# Design notebook: a minibinder along a strand edge of a Rieske protein

A lone tyrosine stands out at this site, the only aromatic side chain on a short target strand otherwise lined with polar and aliphatic residues. The strand belongs to a Rieske (2Fe-2S) protein from Bacteroidota, and the binder is a 93-residue minibinder. Every structure and outcome here is computed: a prediction model judges each change, and nothing is measured at the bench.

Target sequence: MNRKKFIRSCGLACAGLIGTLPVMHSCTSSRLIPGTISGDELIIPLTAFETRNGNTVYQKKYIVVENERLKYPICIYRISEVEYSALWMRCTHQGTELQVFGERLQCPAHGSEFSRNGEVHEGPASEPLRTFQYRISGNNIHLSLKAI

Starting binder: DIVEEVLNKIKKLMKEVYDSGDDRPKYAIVKAKDGDEFRIEVEQREDDDDGELYLYVKIDFKDNIVTVRQPYNPDEADEEELKEAIRYLIEQQ

The tyrosine is the target's Tyr58. Around it lie Asn55 to Gln59, then Lys61, and a neighboring stretch from Arg78 to Glu81. The binder sets its fourth strand, residues 64 to 69, beside the target strand. Its Thr67 and Arg69 pair through their backbones with the target's Val57 and Asn55, while its Tyr88, on the second helix, rests against Tyr58. The starting binder is the first reference; each step compares with the reference of the moment.

## Step 1: Arg69 to Glu

Arg69 sits on the binder's fourth strand. Besides its backbone pairing, it hydrogen-bonds to the target's Asn55. The substitution swaps a long positive side chain for a shorter negative one.

After Arg69 to Glu, the predicted affinity for the target is far lower, and the reference stays. The model cannot place this variant reliably, so no new contacts can be read. Loss of the arginine's hydrogen bond is a likely reason.

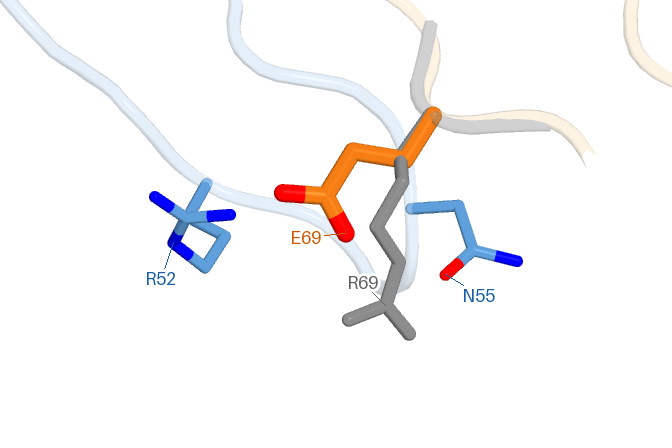
Close-up of Arg69 to Glu laid onto the earlier pose, old side chain gray, new one orange, and the target's Arg52 and Asn55 blue. In every panel, a dashed line is a polar contact in that particular model; the discussion ignores those that don't recur across predictions.

## Step 2: Ile65 to Phe, with Gln92 to Asn

Ile65, on the fourth strand, pairs by backbone with the target's Gln59 and lies against Gln59 and Glu81. Gln92, near the binder's C-terminus, has no lasting contact.

Variant Ile65 to Phe plus Gln92 to Asn behaves in the model as an improved binder. Both substitutions carry forward. Phe65 still covers Gln59 and Glu81, Asn92 only grazes Lys61, and the binder's Asn64 now hydrogen-bonds to Arg78. The larger phenyl ring may cover the target better, but the two changes are not separated.

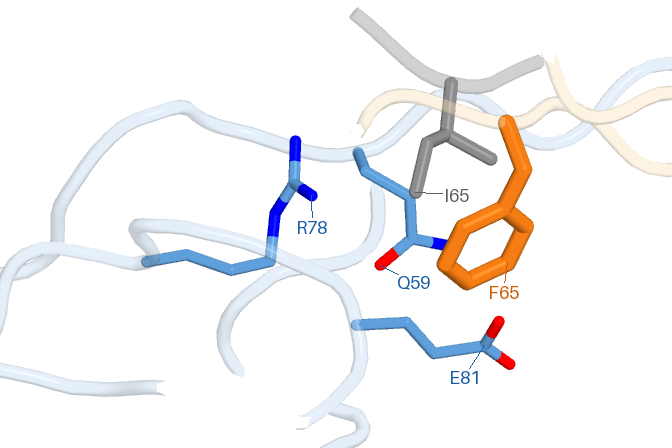
Close-up of Ile65 to Phe, with the target's Gln59, Arg78 and Glu81 drawn.

## Step 3: Lys58 to Asn, with Val68 to Tyr

Lys58, on the third strand, forms a salt bridge with the target's Glu81. Val68, on the fourth, makes slight contact with Asn55 and Thr56.

With Lys58 to Asn and Val68 to Tyr, the binder is predicted to hold the target much less tightly; the reference stays. No dependable pose emerges. Asparagine has no charge to offer Glu81, which probably hurts, though the bulky Tyr68 may share the blame.

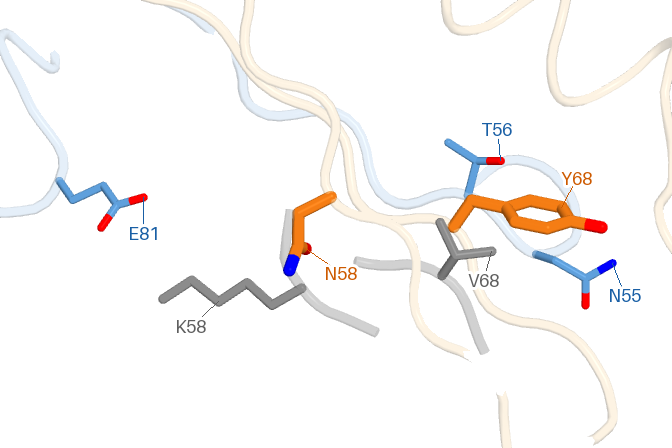
Close-up of Val68 to Tyr and Lys58 to Asn, with the target's Asn55, Thr56 and Glu81 drawn.

## Step 4: Arg69 to Leu, with Glu81 to Ser

Both original residues hydrogen-bond to the target's Asn55: Arg69 from the fourth strand and the binder's own Glu81 from the second helix.

After Arg69 to Leu and Glu81 to Ser, the predicted affinity for the target is lower, and the reference stays. The binder settles differently. Leu69 keeps the backbone pairing and lies against Phe6 and Asn55, while Ser81 loses lasting contact. The likely cost is the loss of two polar side chains facing Asn55, in shares this pair cannot reveal.

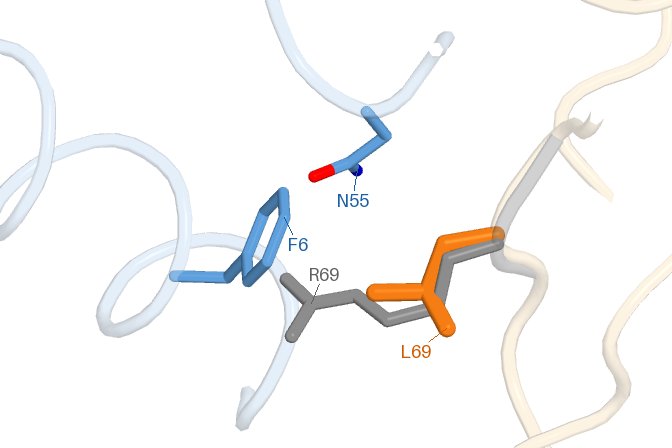
Close-up of Arg69 to Leu, the old binder laid onto the new pose, with the target's Phe6 and Asn55 drawn.

## Step 5: Val68 to Ser, with Arg69 to Met

Val68 touches Asn55 and Thr56 lightly; Arg69 holds Asn55 by backbone and hydrogen bond.

Variant Val68 to Ser plus Arg69 to Met behaves in the model as a badly compromised binder, and the reference stays. Ser68 gains a hydrogen bond to Thr56, and Met69 keeps only the backbone pairing. The binder's Glu81 now reaches the backbone of Asn55. As the new serine contact looks favorable, the missing arginine hydrogen bond is the likelier problem.

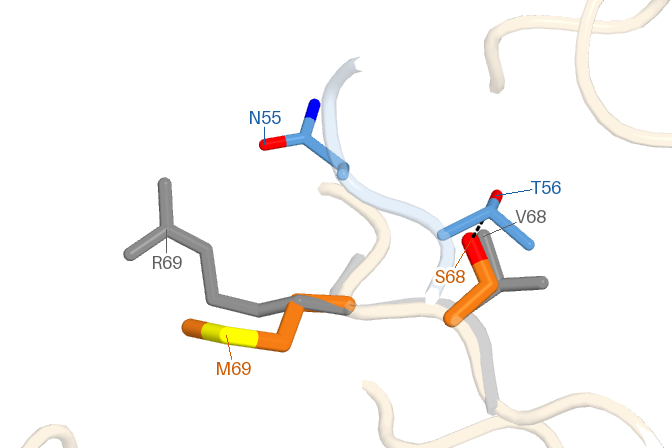
Close-up of Val68 to Ser and Arg69 to Met, with the target's Asn55 and Thr56 drawn.

## Step 6: Asn64 to Lys, with Tyr88 to Ser

Asn64, at the start of the fourth strand, hydrogen-bonds to the target's Arg78. Tyr88 lies against Tyr58.

With Asn64 to Lys and Tyr88 to Ser, the binder is predicted to hold the target far less tightly; the reference stays. In a shifted pose, Lys64 makes only slight contact with Gln59 and Lys61, and Ser88 still meets Tyr58. The binder's Asp60 pairs with Lys61, but Lys58 loses Glu81. A positive side chain near the target's own Lys61 is probably unwelcome.

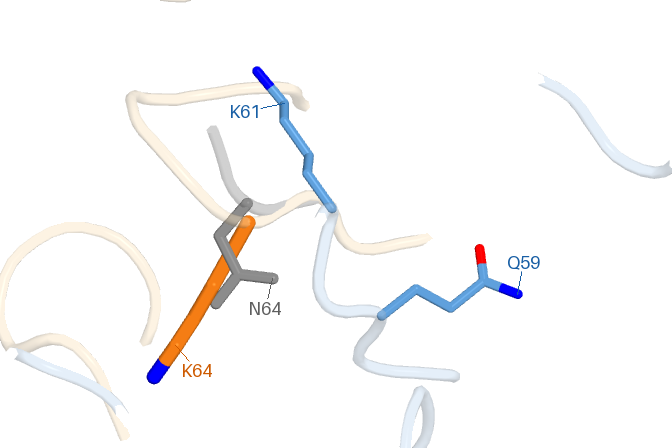
Close-up of Asn64 to Lys, the old binder laid onto the new pose, with the target's Gln59 and Lys61 drawn.

## Step 7: Asn64 to Asp

The same position is changed alone, again replacing the asparagine that bonds to Arg78.

After Asn64 to Asp, the predicted affinity for the target is higher, and Asp64 carries forward. The binder shifts: Asp64 forms a salt bridge with the target's Arg31, Asp60 forms one with Lys61, and Asp63 pairs by backbone with Lys61. The salt bridge from Lys58 to Glu81 is given up. A negative charge plausibly suits this basic patch.

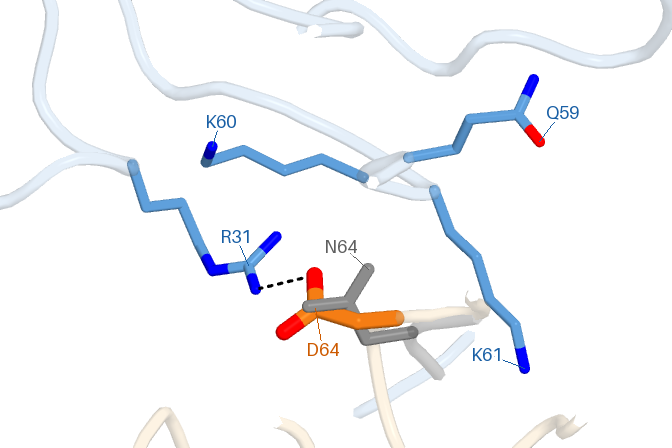
Close-up of Asn64 to Asp, the old binder laid onto the new pose, with the target's Arg31, Gln59, Lys60 and Lys61 drawn.

## Step 8: Asp60 to Ser, with Tyr88 to Gly

Asp60, on the third strand, now holds Lys61 by a salt bridge, and Tyr88 covers Tyr58.

Variant Asp60 to Ser plus Tyr88 to Gly behaves in the model as a compromised binder, and the reference stays. The pose moves again: Ser60 just reaches Glu81, Gly88 touches nothing lastingly, and Lys58 regains Glu81. Glycine has no side chain to cover Tyr58, a probable part of the loss.

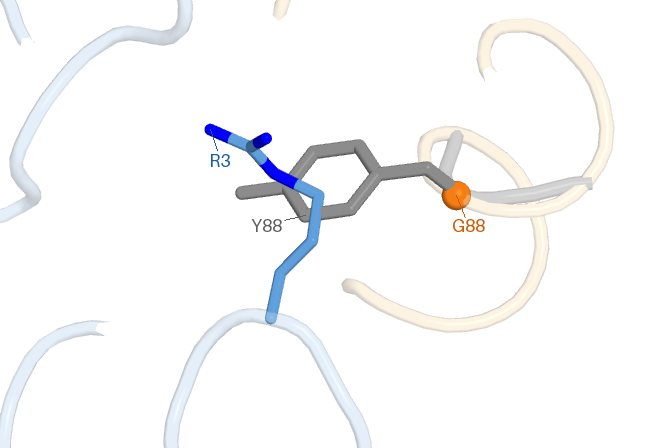
Close-up of Tyr88 to Gly, the old binder laid onto the new pose, with the target's Arg3 drawn.

## Step 9: Asp63 to Gly

Asp63, in the loop before the fourth strand, pairs by backbone with Lys61, and also hydrogen-bonds to and rests against the target's Tyr62.

With Asp63 to Gly, the binder is predicted to hold the target less tightly; the reference stays. The pose shifts, and Gly63 merely skims Ser80 and Glu81. Asp64 trades Arg31 for Lys61. The missing side chain, and its contact with Tyr62, is the likely loss.

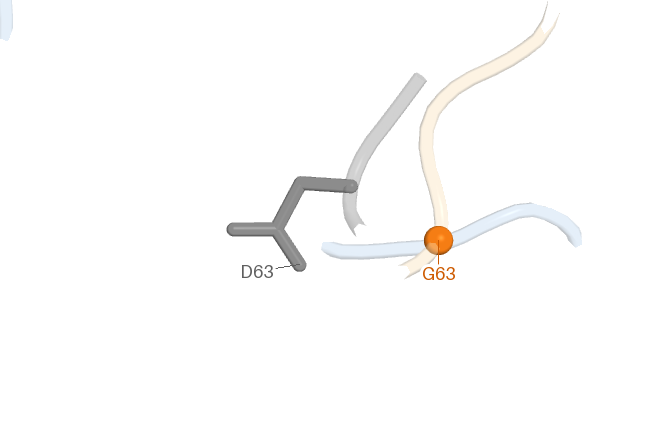
Close-up of Asp63 to Gly, the old binder laid onto the new pose, with no target residue close enough to be drawn.

## Step 10: Glu81 to Lys

The binder's Glu81, on the second helix, hydrogen-bonds to the target's Asn55 and lies against it.

After Glu81 to Lys, the predicted affinity for the target is far lower, and the reference stays. No trustworthy pose results. The reversed charge probably disrupts the setting that glutamate fits, but no contacts are available to show how.

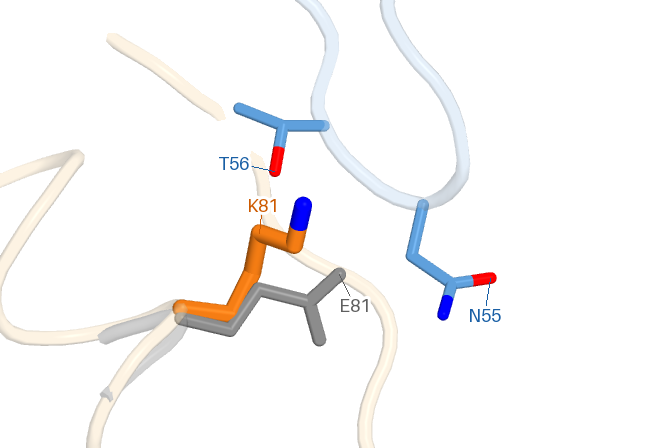
Close-up of Glu81 to Lys laid onto the earlier pose, with the target's Asn55 and Thr56 drawn.

## Step 11: Asp63 to Glu

Asp63 still contacts Lys61 and Tyr62. This substitution keeps the charge and lengthens the side chain.

Variant Asp63 to Glu behaves in the model as a severely compromised binder, and the reference stays. In a shifted pose, Glu63 has only a glancing contact with Lys61. The extra length may fit poorly, though the contacts do not explain so large a drop.

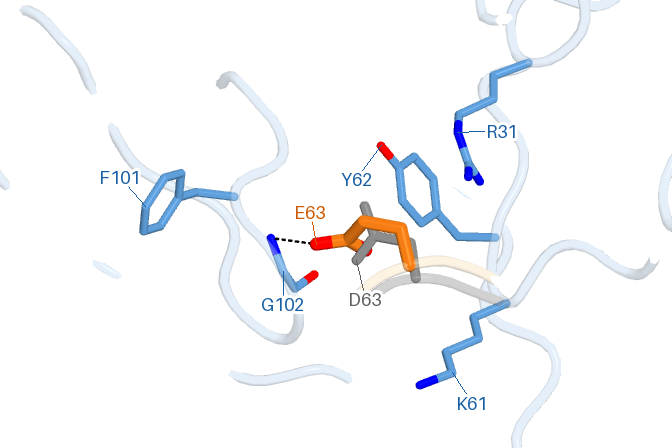
Close-up of Asp63 to Glu, with the target's Arg31, Lys61, Tyr62, Phe101 and Gly102 drawn.

## Step 12: Phe65 to Asn, with Arg69 to Thr

Phe65 pairs by backbone with Gln59 and covers Gln59 and Lys61. Arg69 still holds Asn55.

With Phe65 to Asn and Arg69 to Thr, the binder is predicted to hold the target much less tightly; the reference stays. The model finds no reliable arrangement. Both replacements are smaller, so lost coverage and lost reach are plausible causes, not separable here.

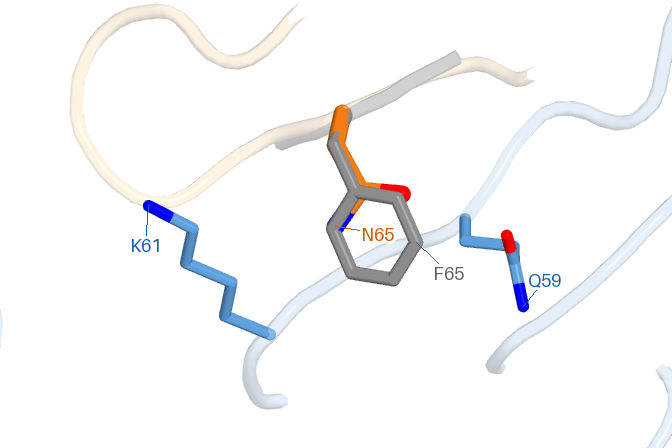
Close-up of Phe65 to Asn laid onto the earlier pose, with the target's Gln59 and Lys61 drawn.

## Step 13: Ser20 to Ala, with Asp60 to Val

Ser20, on the first helix, has no lasting target contact. Asp60 forms its salt bridge with Lys61.

After Ser20 to Ala and Asp60 to Val, the predicted affinity for the target is higher, and both substitutions carry forward. The pose shifts so that Val60 lies against the target's Glu81, Lys58 recovers its salt bridge there, and Asp63 bonds to Arg78 through its backbone. Ala20 remains without contact. Removing a negative charge near Glu81 may help, but the pair is untested separately.

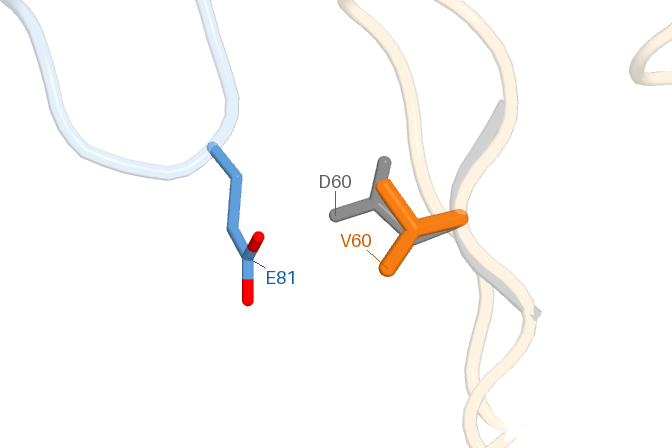
Close-up of Asp60 to Val, the old binder laid onto the new pose, with the target's Glu81 drawn.

## Step 14: Asp63 to Gly, with Phe65 to Ile

Asp63 now bonds by backbone to Arg78 and rests against Ser80; Phe65 covers Gln59 and Glu81.

Variant Asp63 to Gly plus Phe65 to Ile behaves in the model as a badly compromised binder, and the reference stays. Gly63 keeps the backbone bond but loses Ser80. Ile65 regains backbone pairing with Gln59 and still covers both neighbors. Less side-chain surface at both positions is a likely cost.

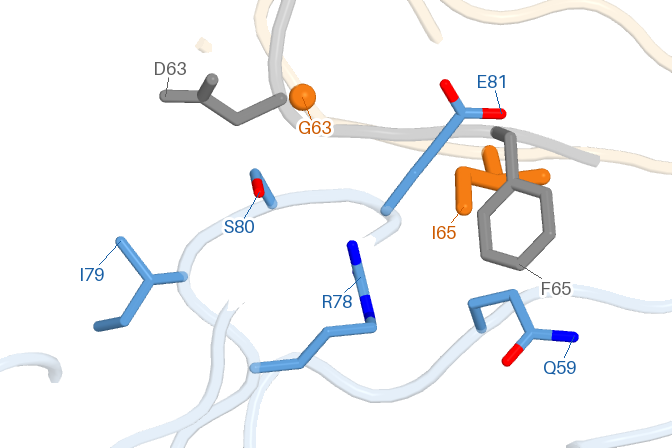
Close-up of Phe65 to Ile and Asp63 to Gly, with the target's Gln59, Arg78, Ile79, Ser80 and Glu81 drawn.

## Step 15: Arg39 to Lys, with Phe65 to Asn

Arg39, on the second strand, forms a salt bridge with the target's Glu81. Phe65 lies against Gln59 and Glu81.

With Arg39 to Lys and Phe65 to Asn, the binder is predicted to hold the target less tightly; the reference stays. Lys39 loses its contact, despite keeping the charge. Asn65 hydrogen-bonds to Gln59 and Glu81, yet these bonds do not rescue the variant. The lost salt bridge and the lost aromatic ring are both candidates.

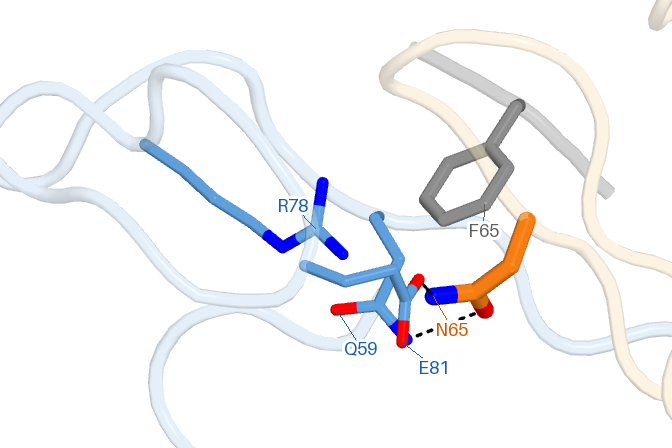
Close-up of Phe65 to Asn, with the target's Gln59, Arg78 and Glu81 drawn.

## Step 16: Asp63 to Leu, with Tyr88 to Ile

Asp63 bonds to Arg78 by backbone and touches Ser80, while Tyr88 covers Tyr58.

After Asp63 to Leu and Tyr88 to Ile, the predicted affinity for the target is far lower, and the reference stays. Leu63 still meets Ser80 but loses the Arg78 bond; Ile88 still meets Tyr58. That lost bond may matter, though the surviving contacts leave much of the drop unexplained.

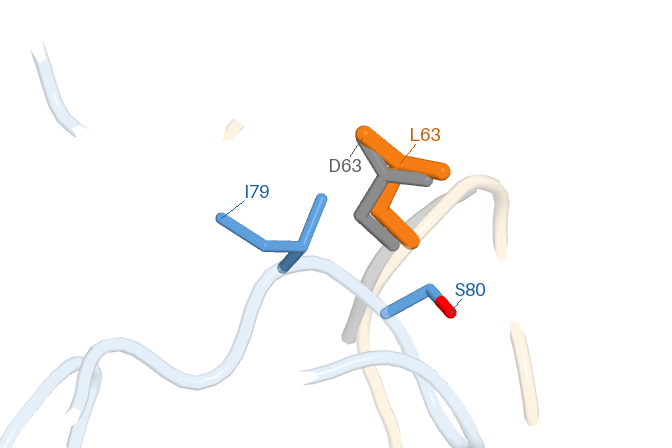
Close-up of Asp63 to Leu, with the target's Ile79 and Ser80 drawn.

## Where the reference ends

The final reference carries Ala20, Val60, Asp64, Phe65 and Asn92, and is predicted to bind far better than the starting design.

Final binder: DIVEEVLNKIKKLMKEVYDAGDDRPKYAIVKAKDGDEFRIEVEQREDDDDGELYLYVKIVFKDDFVTVRQPYNPDEADEEELKEAIRYLIENQ

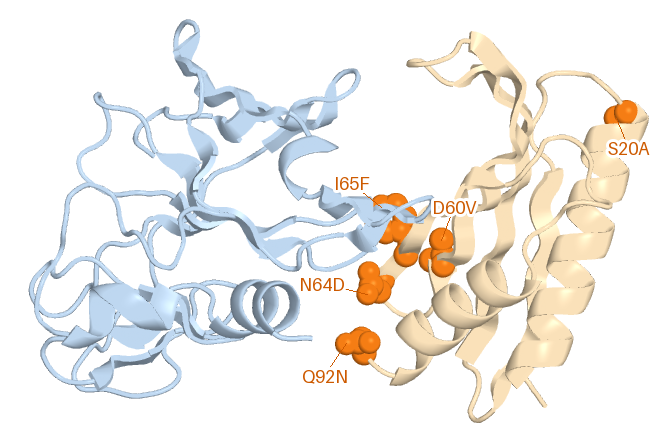
The whole final complex, target pale blue and binder pale orange, with the side chains that differ from the start as orange spheres.

## What this target wants from a binder

The predictions favor a binder strand beside the target's Asn55 to Gln59, with side chains matched to the charges around it. At the Asn55 end, they favor arginine at 69 and glutamate at 81. Glutamate at 69 and lysine at 81 each fail alone; the other replacements there also lose, but in pairs.

Near the target's Arg78 and Lys61, aspartate at 64 has the clearest support, having gained on its own. Lysine there falls, though alongside a change at 88. Aspartate also suits 63: glycine and glutamate each lose alone, so neither an absent side chain nor a longer one is advised.

Facing the target's Glu81, the final model uses Arg39 and Lys58 as positive partners, with Val60 lying alongside. Support for these three is weaker, since each was changed only in company. The same holds for a broad aromatic at 65, where phenylalanine gains over isoleucine and asparagine does poorly, and for tyrosine at 88 against the target's Tyr58, where serine, glycine and isoleucine all sit in losing pairs.

What to avoid, then, is reversed charge at 69 or 81, and trimming or lengthening at 63. Single changes at 39, 58, 60, 65 and 88 would show which of the remaining preferences stand by themselves.